Researcher: The target is an arginine repressor DNA-binding domain protein from Peptostreptococcaceae: MNNIADQSELSDESQEKISGEEIINLIKENLGKKYFSSHKDMIEFLKNKGIRISQPRISYYLNKYNIHKNKIGYYEDFSANARDSLLKEIFLKSNVKIYEPKVYGVNVDSNTKNDSLFFIFIKIDLGYENFLCELLSNYFSKEFSYLVGHGCIQIFINSEKKIKELHEKLNNIKEV

The starting design is a 63-residue minibinder: MYRLYLPDPDNKHLIPAIYALAAEIYGGDLSGLSPEEREIAEKFKKLPAYKEIVEEFREKMKS

Co-folded model of the target and the binder:
């Protein structure tokens, strides 16, 4: 009779033998060895390891731990460490130069309290402009705006604090 | 040639300023802006910092 074993299996399923964090770490260890293009790919990979997870749960953990599709259509780790490693590689290959933040356009209308536009000018080797901009727009806040030109990127926001924070992060990545 | 990435809809008030800079540096016009937006862009172009930013861009792109 199969029904006696069913309670043991139900108990195991509800006990969370493997945490969401442990599942994500296993996926992270295999990003680059395995090319995941869908939640289904990840679910099947985990199933072959003896781990059962639903699509809604894997979706939740992927979002929580910043694992998203890249431009080629494969899942990638967008955590701070993975972000910094990839950006550093691109900075080195493209000879990026990151200039000090500047203020552009201060108080166009005296009735508006803060119309200042802060920007960072980035000089970069030809051919890397769009790729770097895509990475920056994926990794950092949606509040930044970008103007991508020939051999350059300009980053804009109306917050001195946020533009200075971004500038510091980018320089730290470049120097490390 | 240039591209704009404006992912935050709350930054719509900055569009005229960014377009003014893009038109000055890369060429083009402000025909994509509403009359109100174009007026705002013309106000930005009169600010002292605007000219300095354009000159700095041109200087840095020389090398």
């Amino acid at each position: 009779m199969n029904n006696i074993a069913d309670q043991s299996e139900l108990s195991d399923e509800s006990q969370e033998k493997i945490s969401g964090e442990e599942i994500i770490n296993l996926i992270k260890e295999n990003l680059g060895k395995k090319y995941f293009s869908s939640h289904k790919d990840m679910i099947e990979f985990l199933k072959n390891k003896g781990i059962r997870i639903s699509q809604p749960r894997i979706s939740y953990y992927l979002n929580k731990y910043n694992i998203h599709k890249n431009k080629i259509g494969y899942y990638e780790d967008f955590s701070a460490n993975a972000r910094d490693s990839l950006l550093k590689e691109i900075f080195l290959k493209s000879n990026v130069k990151i200039y000090e933040p500047k203020v552009y356009g201060v108080n166009v209308d005296s009735n508006t309290k803060n119309d200042s536009l802060f920007f960072i000018f980035i000089k970069i080797d030809l051919g890397y402009e769009n790729f770097l901009c895509e990475l920056l727009s994926n990794y950092f806040s949606k509040e930044f705006s970008y103007l991508v030109g020939h051999g350059c990127i300009q980053i804009f926001i109306n917050s001195e604090k946020k533009i200075k924070e971004l500038h510091e992060k980018l320089n730290n990545i470049k120097e490390v | 040639m240039y591209r704009l990435y404006l992912p935050d809809p709350d930054n719509k008030h900055l569009i005229p300023a960014i377009y003014a800079l893009a038109a000055e540096i890369y060429g083009g016009d402000l025909s994509g802006l509403s009359p109100e937006e174009r007026e705002i862009a013309e106000k930005f172009k009169k600010l002292p910092a605007y000219k300095e930013i354009v000159e700095e861009f041109r200087e840095k792109m020389k090398s």

How does it sit?

Modeller: The binder's strand pairs with the backbone of target Tyr146 and Val148, while its helices cover a sheet bearing Tyr104, Phe121, Leu147 and Phe156. Every target residue we discuss is numbered above 63; lower numbers are the binder's. All structures and effects on binding here are computed, not measured.

Researcher: Phe44 grazes Tyr104 and Asp115, and Ser63 hydrogen-bonds to Lys123. Would F44M with S63D leave binding unaffected?

Modeller: No, predicted binding drops, so the starting design remains our template. The mutant cannot be placed reliably, leaving no contacts to explain why.

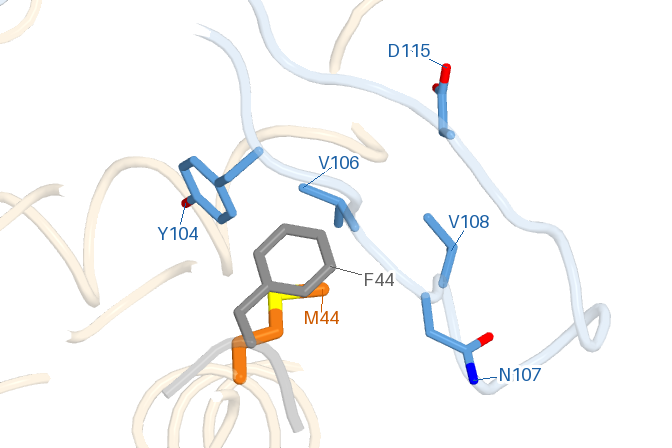
F44M near target Tyr104 and Asp115, with the old side chain gray, the new one orange and target residues blue. Each close-up shows one of several predicted models, with close polar atoms joined by dashes; the text follows the consensus of the predictions, so the two can differ.

Researcher: His13 brushes Asn158, and Lys60 lies against Tyr99 and Phe121. Is the H13T, K60L mutant likely to gain or lose affinity?

Modeller: It is predicted to gain a lot, and becomes the template. Thr13 makes only glancing contact, while Leu60 keeps both aromatic partners. Leucine probably suits those rings better than a charged lysine, though the two substitutions are not separated.

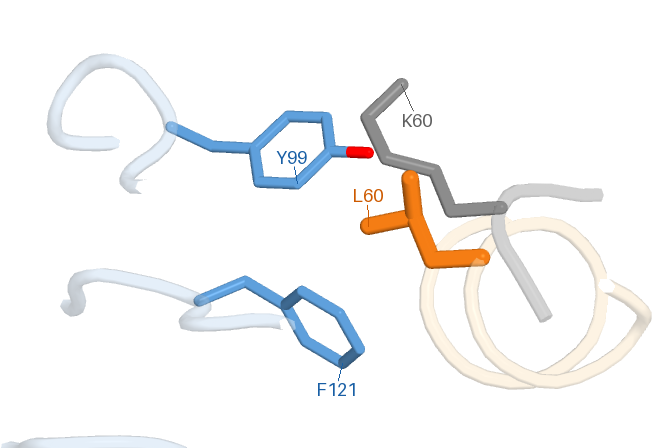
K60L with target Tyr99 and Phe121.

Researcher: Leu14 rests on Phe156 and Ile157, and Glu52 skims Tyr104. With L14F and E52P, does the binder hold on as well?

Modeller: No, far less well in the prediction. Phe14 shifts toward Val106, Leu117 and Asn158, and Pro52 has no stable contact. The ring may not fit leucine's place, and proline may disrupt its helix.

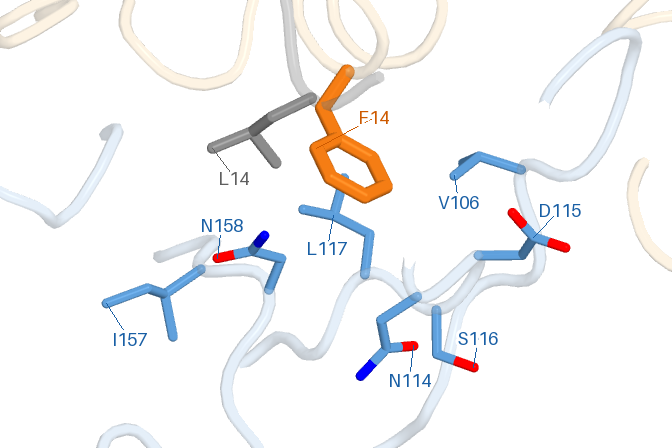
L14F with target Val106, Leu117 and Asn158.

Researcher: Ala22 touches Leu147, and Leu60 meets Tyr99 and Phe121. Is it true that A22K with L60Q leaves binding unchanged?

Modeller: No, modelled binding falls sharply. Lys22 still reaches Leu147, but Gln60 loses Phe121 and a backbone hydrogen bond to Lys123. Both put polar groups on greasy surfaces, a likely cost.

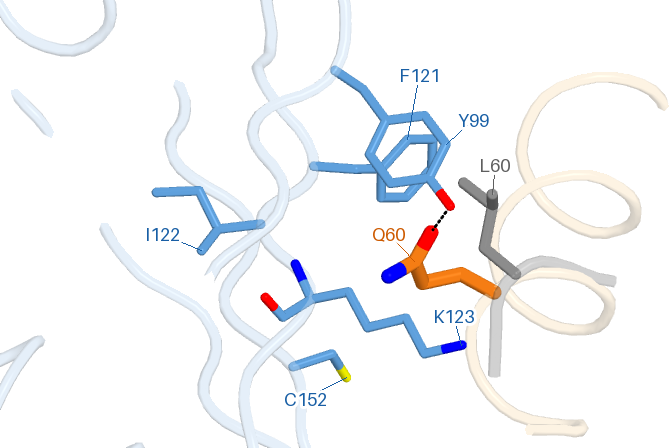
L60Q with target Tyr99, Phe121 and Lys123.

Researcher: Tyr5 lies against Cys133, Tyr146 and Val148 and hydrogen-bonds to Glu134; Leu14 meets Phe156 and Ile157. Would Y5M with L14I gain or lose affinity?

Modeller: Likely neither; predicted affinity holds, and the template stays. Met5 keeps the strand pairing and much of the packing without the Glu134 hydrogen bond, while Ile14 adds Leu117. These hydrophobic replacements seem tolerated together.

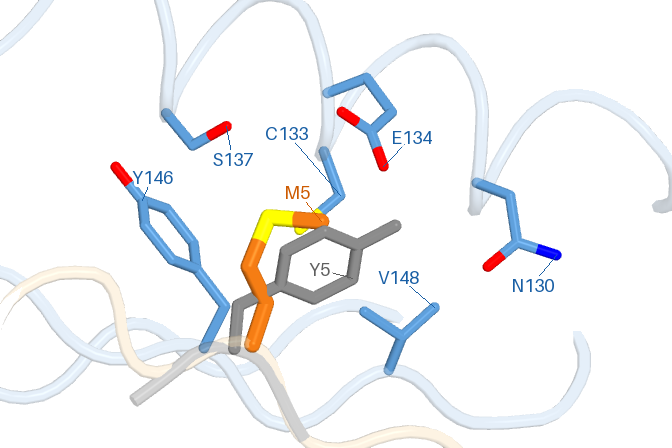
Y5M with target Cys133, Glu134 and Tyr146.

Researcher: Tyr2 leans on Leu147, and Arg3 pairs with the Val148 backbone. Does the Y2M, R3V mutant grip as well as before?

Modeller: No, its predicted grip is much weaker. Both contacts survive, although Asn11 loses its hydrogen bond to Asn158. The contacts hardly explain so large a drop.

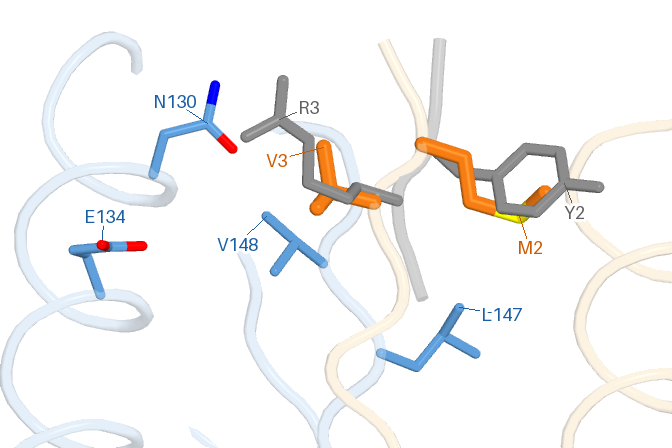
R3V and Y2M with target Glu134, Leu147 and Val148.

Researcher: Leu4 touches Leu147, and Asn11 hydrogen-bonds to Asn158. Would binding be unaffected by L4F with N11D?

Modeller: No, it is expected to drop steeply. Phe4 stays on Leu147, while Asp11 loses the hydrogen bond. Either that loss or crowding by the larger ring could be responsible.

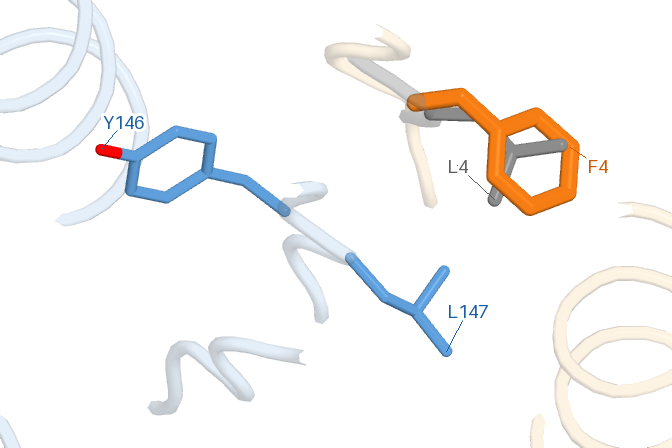
L4F with target Tyr146 and Leu147.

Researcher: Arg3 pairs with Val148, Glu52 grazes Tyr104, and Ile53 presses against that same ring. Assess R3L, E52F and I53V together: gain or loss?

Modeller: A large predicted loss. Leu3 keeps the pairing, Val53 keeps Tyr104, and Phe52 finds no lasting partner. Both mutants lacking Arg3 fare badly, so its charge near Glu134 may matter, though neither isolates it.

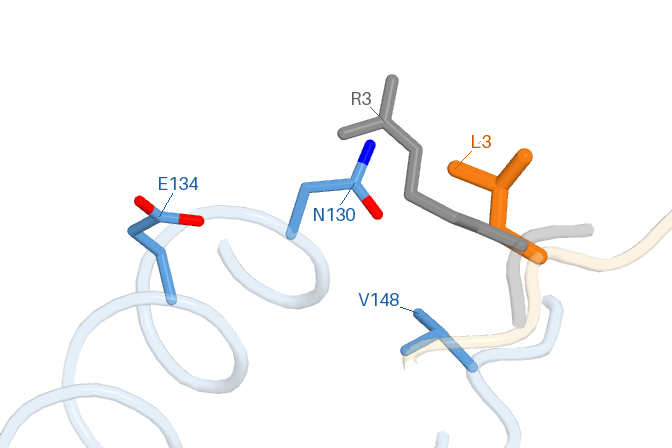
R3L with target Asn130, Glu134 and Val148.

Researcher: Pro7 sits against Lys142, and Ser63 now only brushes Lys123. Does the P7A, S63Q mutant hold on as well?

Modeller: Yes, and better, by prediction, so it becomes the template. Ala7 contacts Glu143 and Phe144, and its backbone hydrogen-bonds to Ser145; Gln63 hydrogen-bonds to Tyr99. The backbone NH that proline lacks may help, as may glutamine's reach.

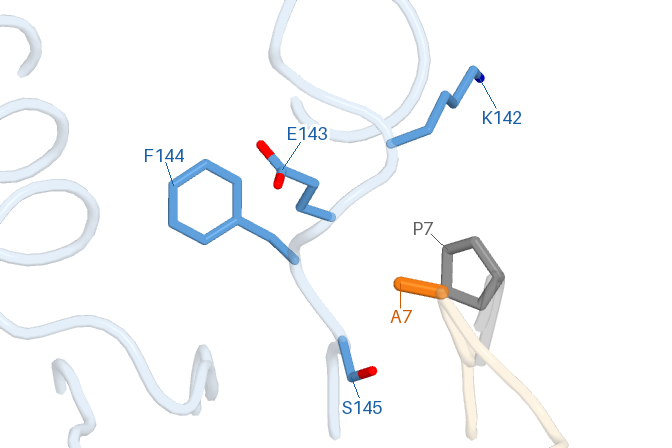
P7A with target Lys142, Glu143, Phe144 and Ser145.

Researcher: Asn11 hydrogen-bonds to Asn158, while Ala17 has no consistent partner. Is it true that N11D with A17M makes no difference?

Modeller: No, computed binding rises, and both enter the template. Asp11 keeps the hydrogen bond here, Met17 reaches Val106, and Phe44 gains Val108. Methionine plausibly fills space that alanine leaves empty, and N11D evidently need not spoil a design.

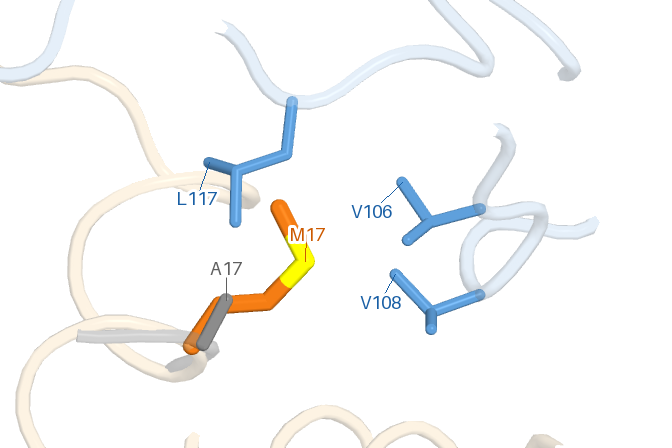
A17M with target Val106, Val108 and Leu117.

Researcher: Leu14 rests on Phe156 and Ile157; Tyr26 covers Leu147 and hydrogen-bonds to Gln154 and the Gly149 backbone. Is L14Y with Y26F likely to gain or lose affinity?

Modeller: It is predicted to lose heavily. Tyr14 trades its partners for Leu117, and Phe26 lacks both hydrogen bonds. Position 14 again seems ill-suited to a ring, and the missing hydroxyl at 26 may add to the cost.

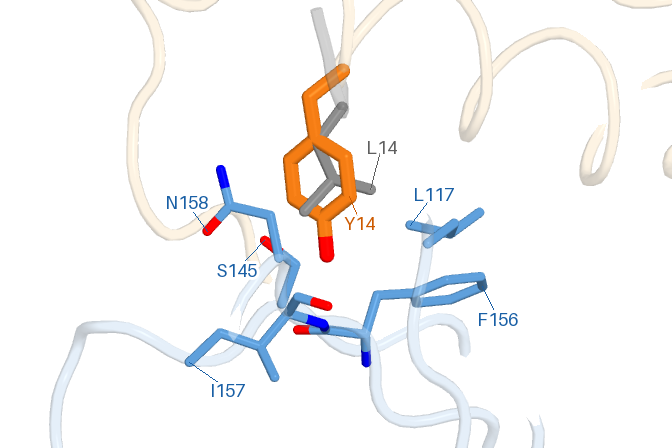
L14Y with target Leu117, Phe156 and Ile157.

Researcher: Tyr2 touches Leu147, and Phe57 spans Phe119, Phe121, Gln154 and Phe156. Does the Y2R, F57L mutant bind as well?

Modeller: No, less well as modelled. Arg2 retains Leu147, but Leu57 gives up Gln154 and Phe156. Leucine may be too short to bridge this patch.

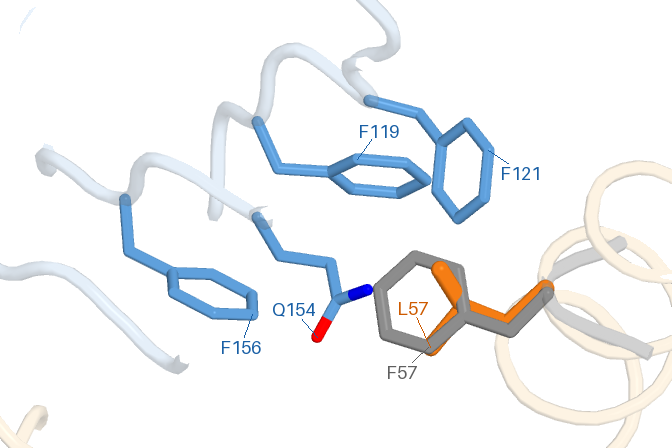
F57L with target Phe119, Phe121, Gln154 and Phe156.

Researcher: Leu14 contacts Phe156 and Ile157, and Met17 contacts Val106. Would L14Q with M17Q leave binding intact?

Modeller: No, predicted binding drops greatly. Gln14 turns to hydrogen-bond with Asp115 and Ser116, and Gln17 bonds to the Val106 backbone. Bonds that compete with water probably cannot repay the lost hydrophobic packing.

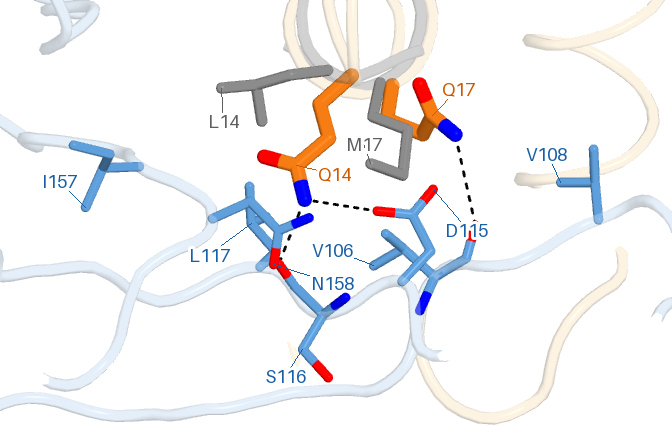
L14Q and M17Q with target Val106, Asp115 and Ser116.

Researcher: Tyr5 hydrogen-bonds to Glu134, and Phe44 lies over Val106 and Val108. Should Y5F with F44S gain or lose affinity?

Modeller: The prediction is a loss. Phe5 keeps its packing without that bond, and Ser44 exchanges both valines for a hydrogen bond to Tyr104. Since the Y5M mutant tolerates losing the Glu134 bond, I suspect position 44.

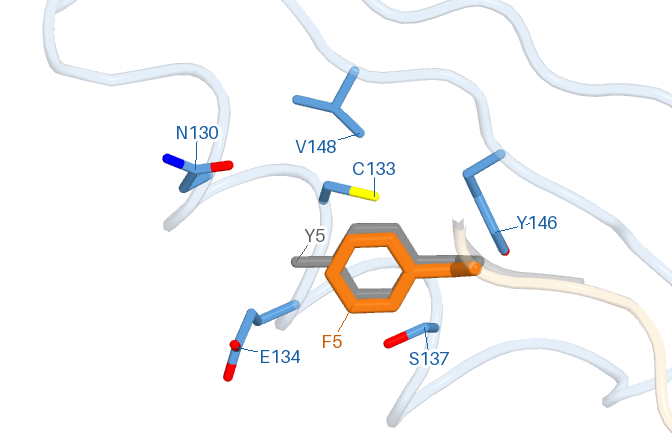
Y5F with target Cys133, Glu134, Tyr146 and Val148.

Researcher: Asp8 pairs backbones with Lys142, and Tyr26 engages Leu147, Gly149, His150 and Gln154. Does the D8Q, Y26N mutant hold on as firmly?

Modeller: No, its computed hold is far weaker. Gln8 touches Glu143 but loses the pairing, and Asn26 scarcely reaches the target. Asparagine is probably too small to replace the ring.

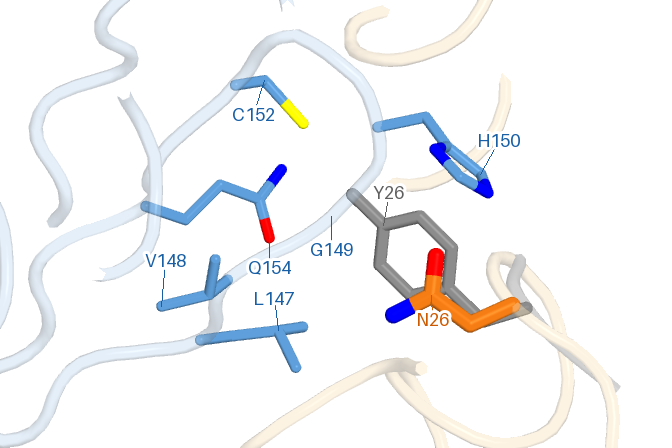
Y26N with target Leu147, Gly149, His150 and Gln154.

Researcher: Tyr5 lies by Cys133 and Glu134, and Tyr26 by Leu147 and Gln154. Is it true that Y5K with Y26S leaves binding unaffected?

Modeller: No, a large drop is predicted. Lys5 forms a salt bridge with Glu134 but approaches the target's Lys71, and Ser26 keeps no regular contact. Repulsion and the vacated space likely outweigh the new bridge.

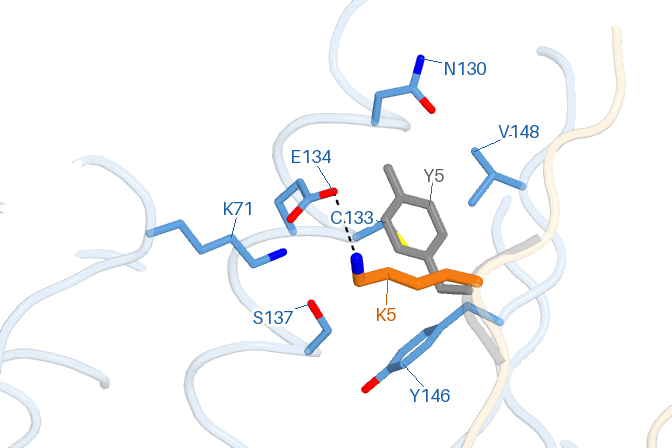
Y5K with target Lys71, Glu134 and Tyr146.

Researcher: Leu4 touches Leu147, Met17 touches Val106, and Gln63 hydrogen-bonds to Tyr99. Assess whether L4I, M17K and Q63S together gain or lose affinity.

Modeller: They are expected to lose it. Ile4 and Ser63 keep those partners, while Lys17 leaves Val106 for Leu117 and the backbones of Asn114 and Ser116. Binder contacts with Val108 also thin out, so a disturbed hydrophobic patch is a plausible cause.

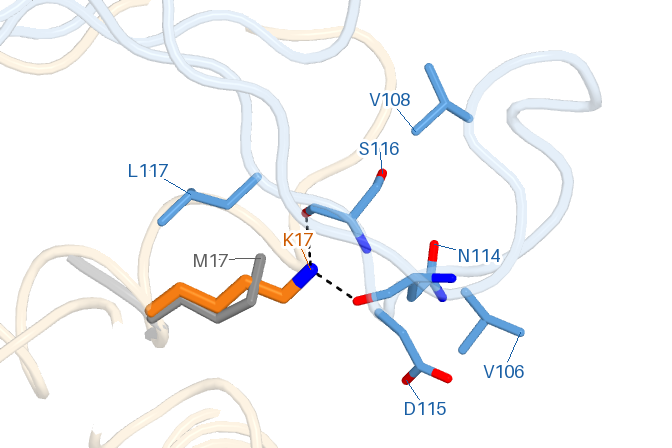
M17K with target Val106, Asn114, Ser116 and Leu117.

Researcher: Met1 skims Gly149 and His150, Ile25 has no stable partner, and Phe57 spans Phe119, Phe121, Gln154 and Phe156. With M1G, I25L and F57M, does the binder hold on as well?

Modeller: Yes, even better in the prediction, making this the template. Gly1 hydrogen-bonds through its backbone to His150, Leu25 grazes Gln154, and Met57 keeps all but Phe121. Flexible methionine may reach where leucine cannot, but any of the three could contribute.

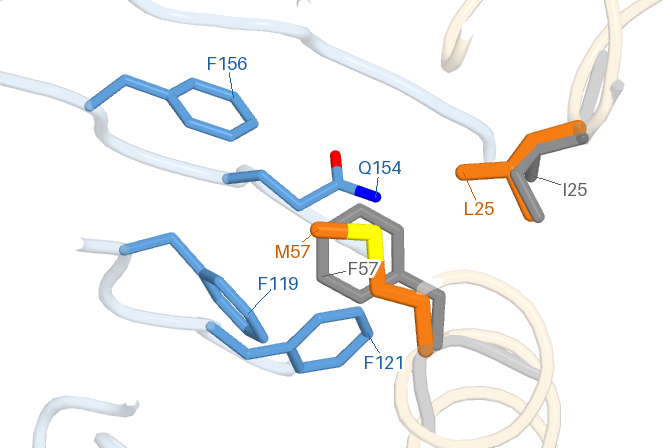
F57M and I25L with target Phe119, Gln154 and Phe156.

Researcher: Thr13 brushes Val108 and Thr112, and Ile53 rests on Tyr104 and Leu117. Would T13Q with I53A leave binding unchanged?

Modeller: No, modelled binding drops. Gln13 gains a hydrogen bond to the Asn114 backbone, but Ala53 loses Leu117, and Ile40 and Phe44 come off Val108. Lost packing again appears to outweigh a new polar contact.

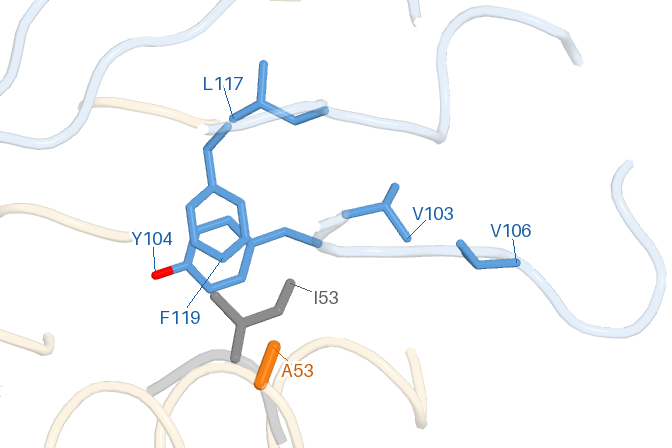
I53A with target Tyr104 and Leu117.

Researcher: Which design is best overall?

Modeller: The one carrying M1G, P7A, N11D, H13T, A17M, I25L, F57M, K60L and S63Q. Its interface is confidently modelled, and it is predicted to bind far better than the start: GYRLYLADPDDKTLIPMIYALAAELYGGDLSGLSPEEREIAEKFKKLPAYKEIVEEMRELMKQ

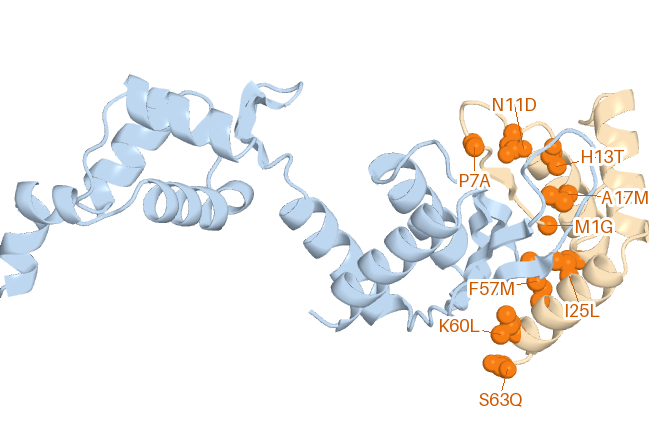
The final complex, with the target pale blue, the binder pale orange and side chains that differ from the start as orange spheres.

Researcher: What does this target want from a binder?

Modeller: The predictions favor a strand paired with target Tyr146 and Val148, with Arg3 near Glu134, Leu4 on Leu147, and tyrosine or methionine at 5. Alanine at 7 accompanies a further backbone hydrogen bond.

Across the sheet, they favor fitted hydrophobic side chains: leucine or isoleucine at 14 against Phe156, Met17 and Phe44 on Val106, Ile53 on Tyr104 and Leu117, Met57 reaching Phe119 and Phe156, and Leu60 on Tyr99 and Phe121. Tyr26 supplies both a ring for Leu147 and a hydroxyl for Gln154.

They disfavor rings at 14, polar replacements at 14, 17, 44 and 60, and smaller side chains at 26 and 53. Because substitutions come in groups, each preference is an inference, but trading hydrophobic packing for hydrogen bonds repeatedly lowers predicted binding.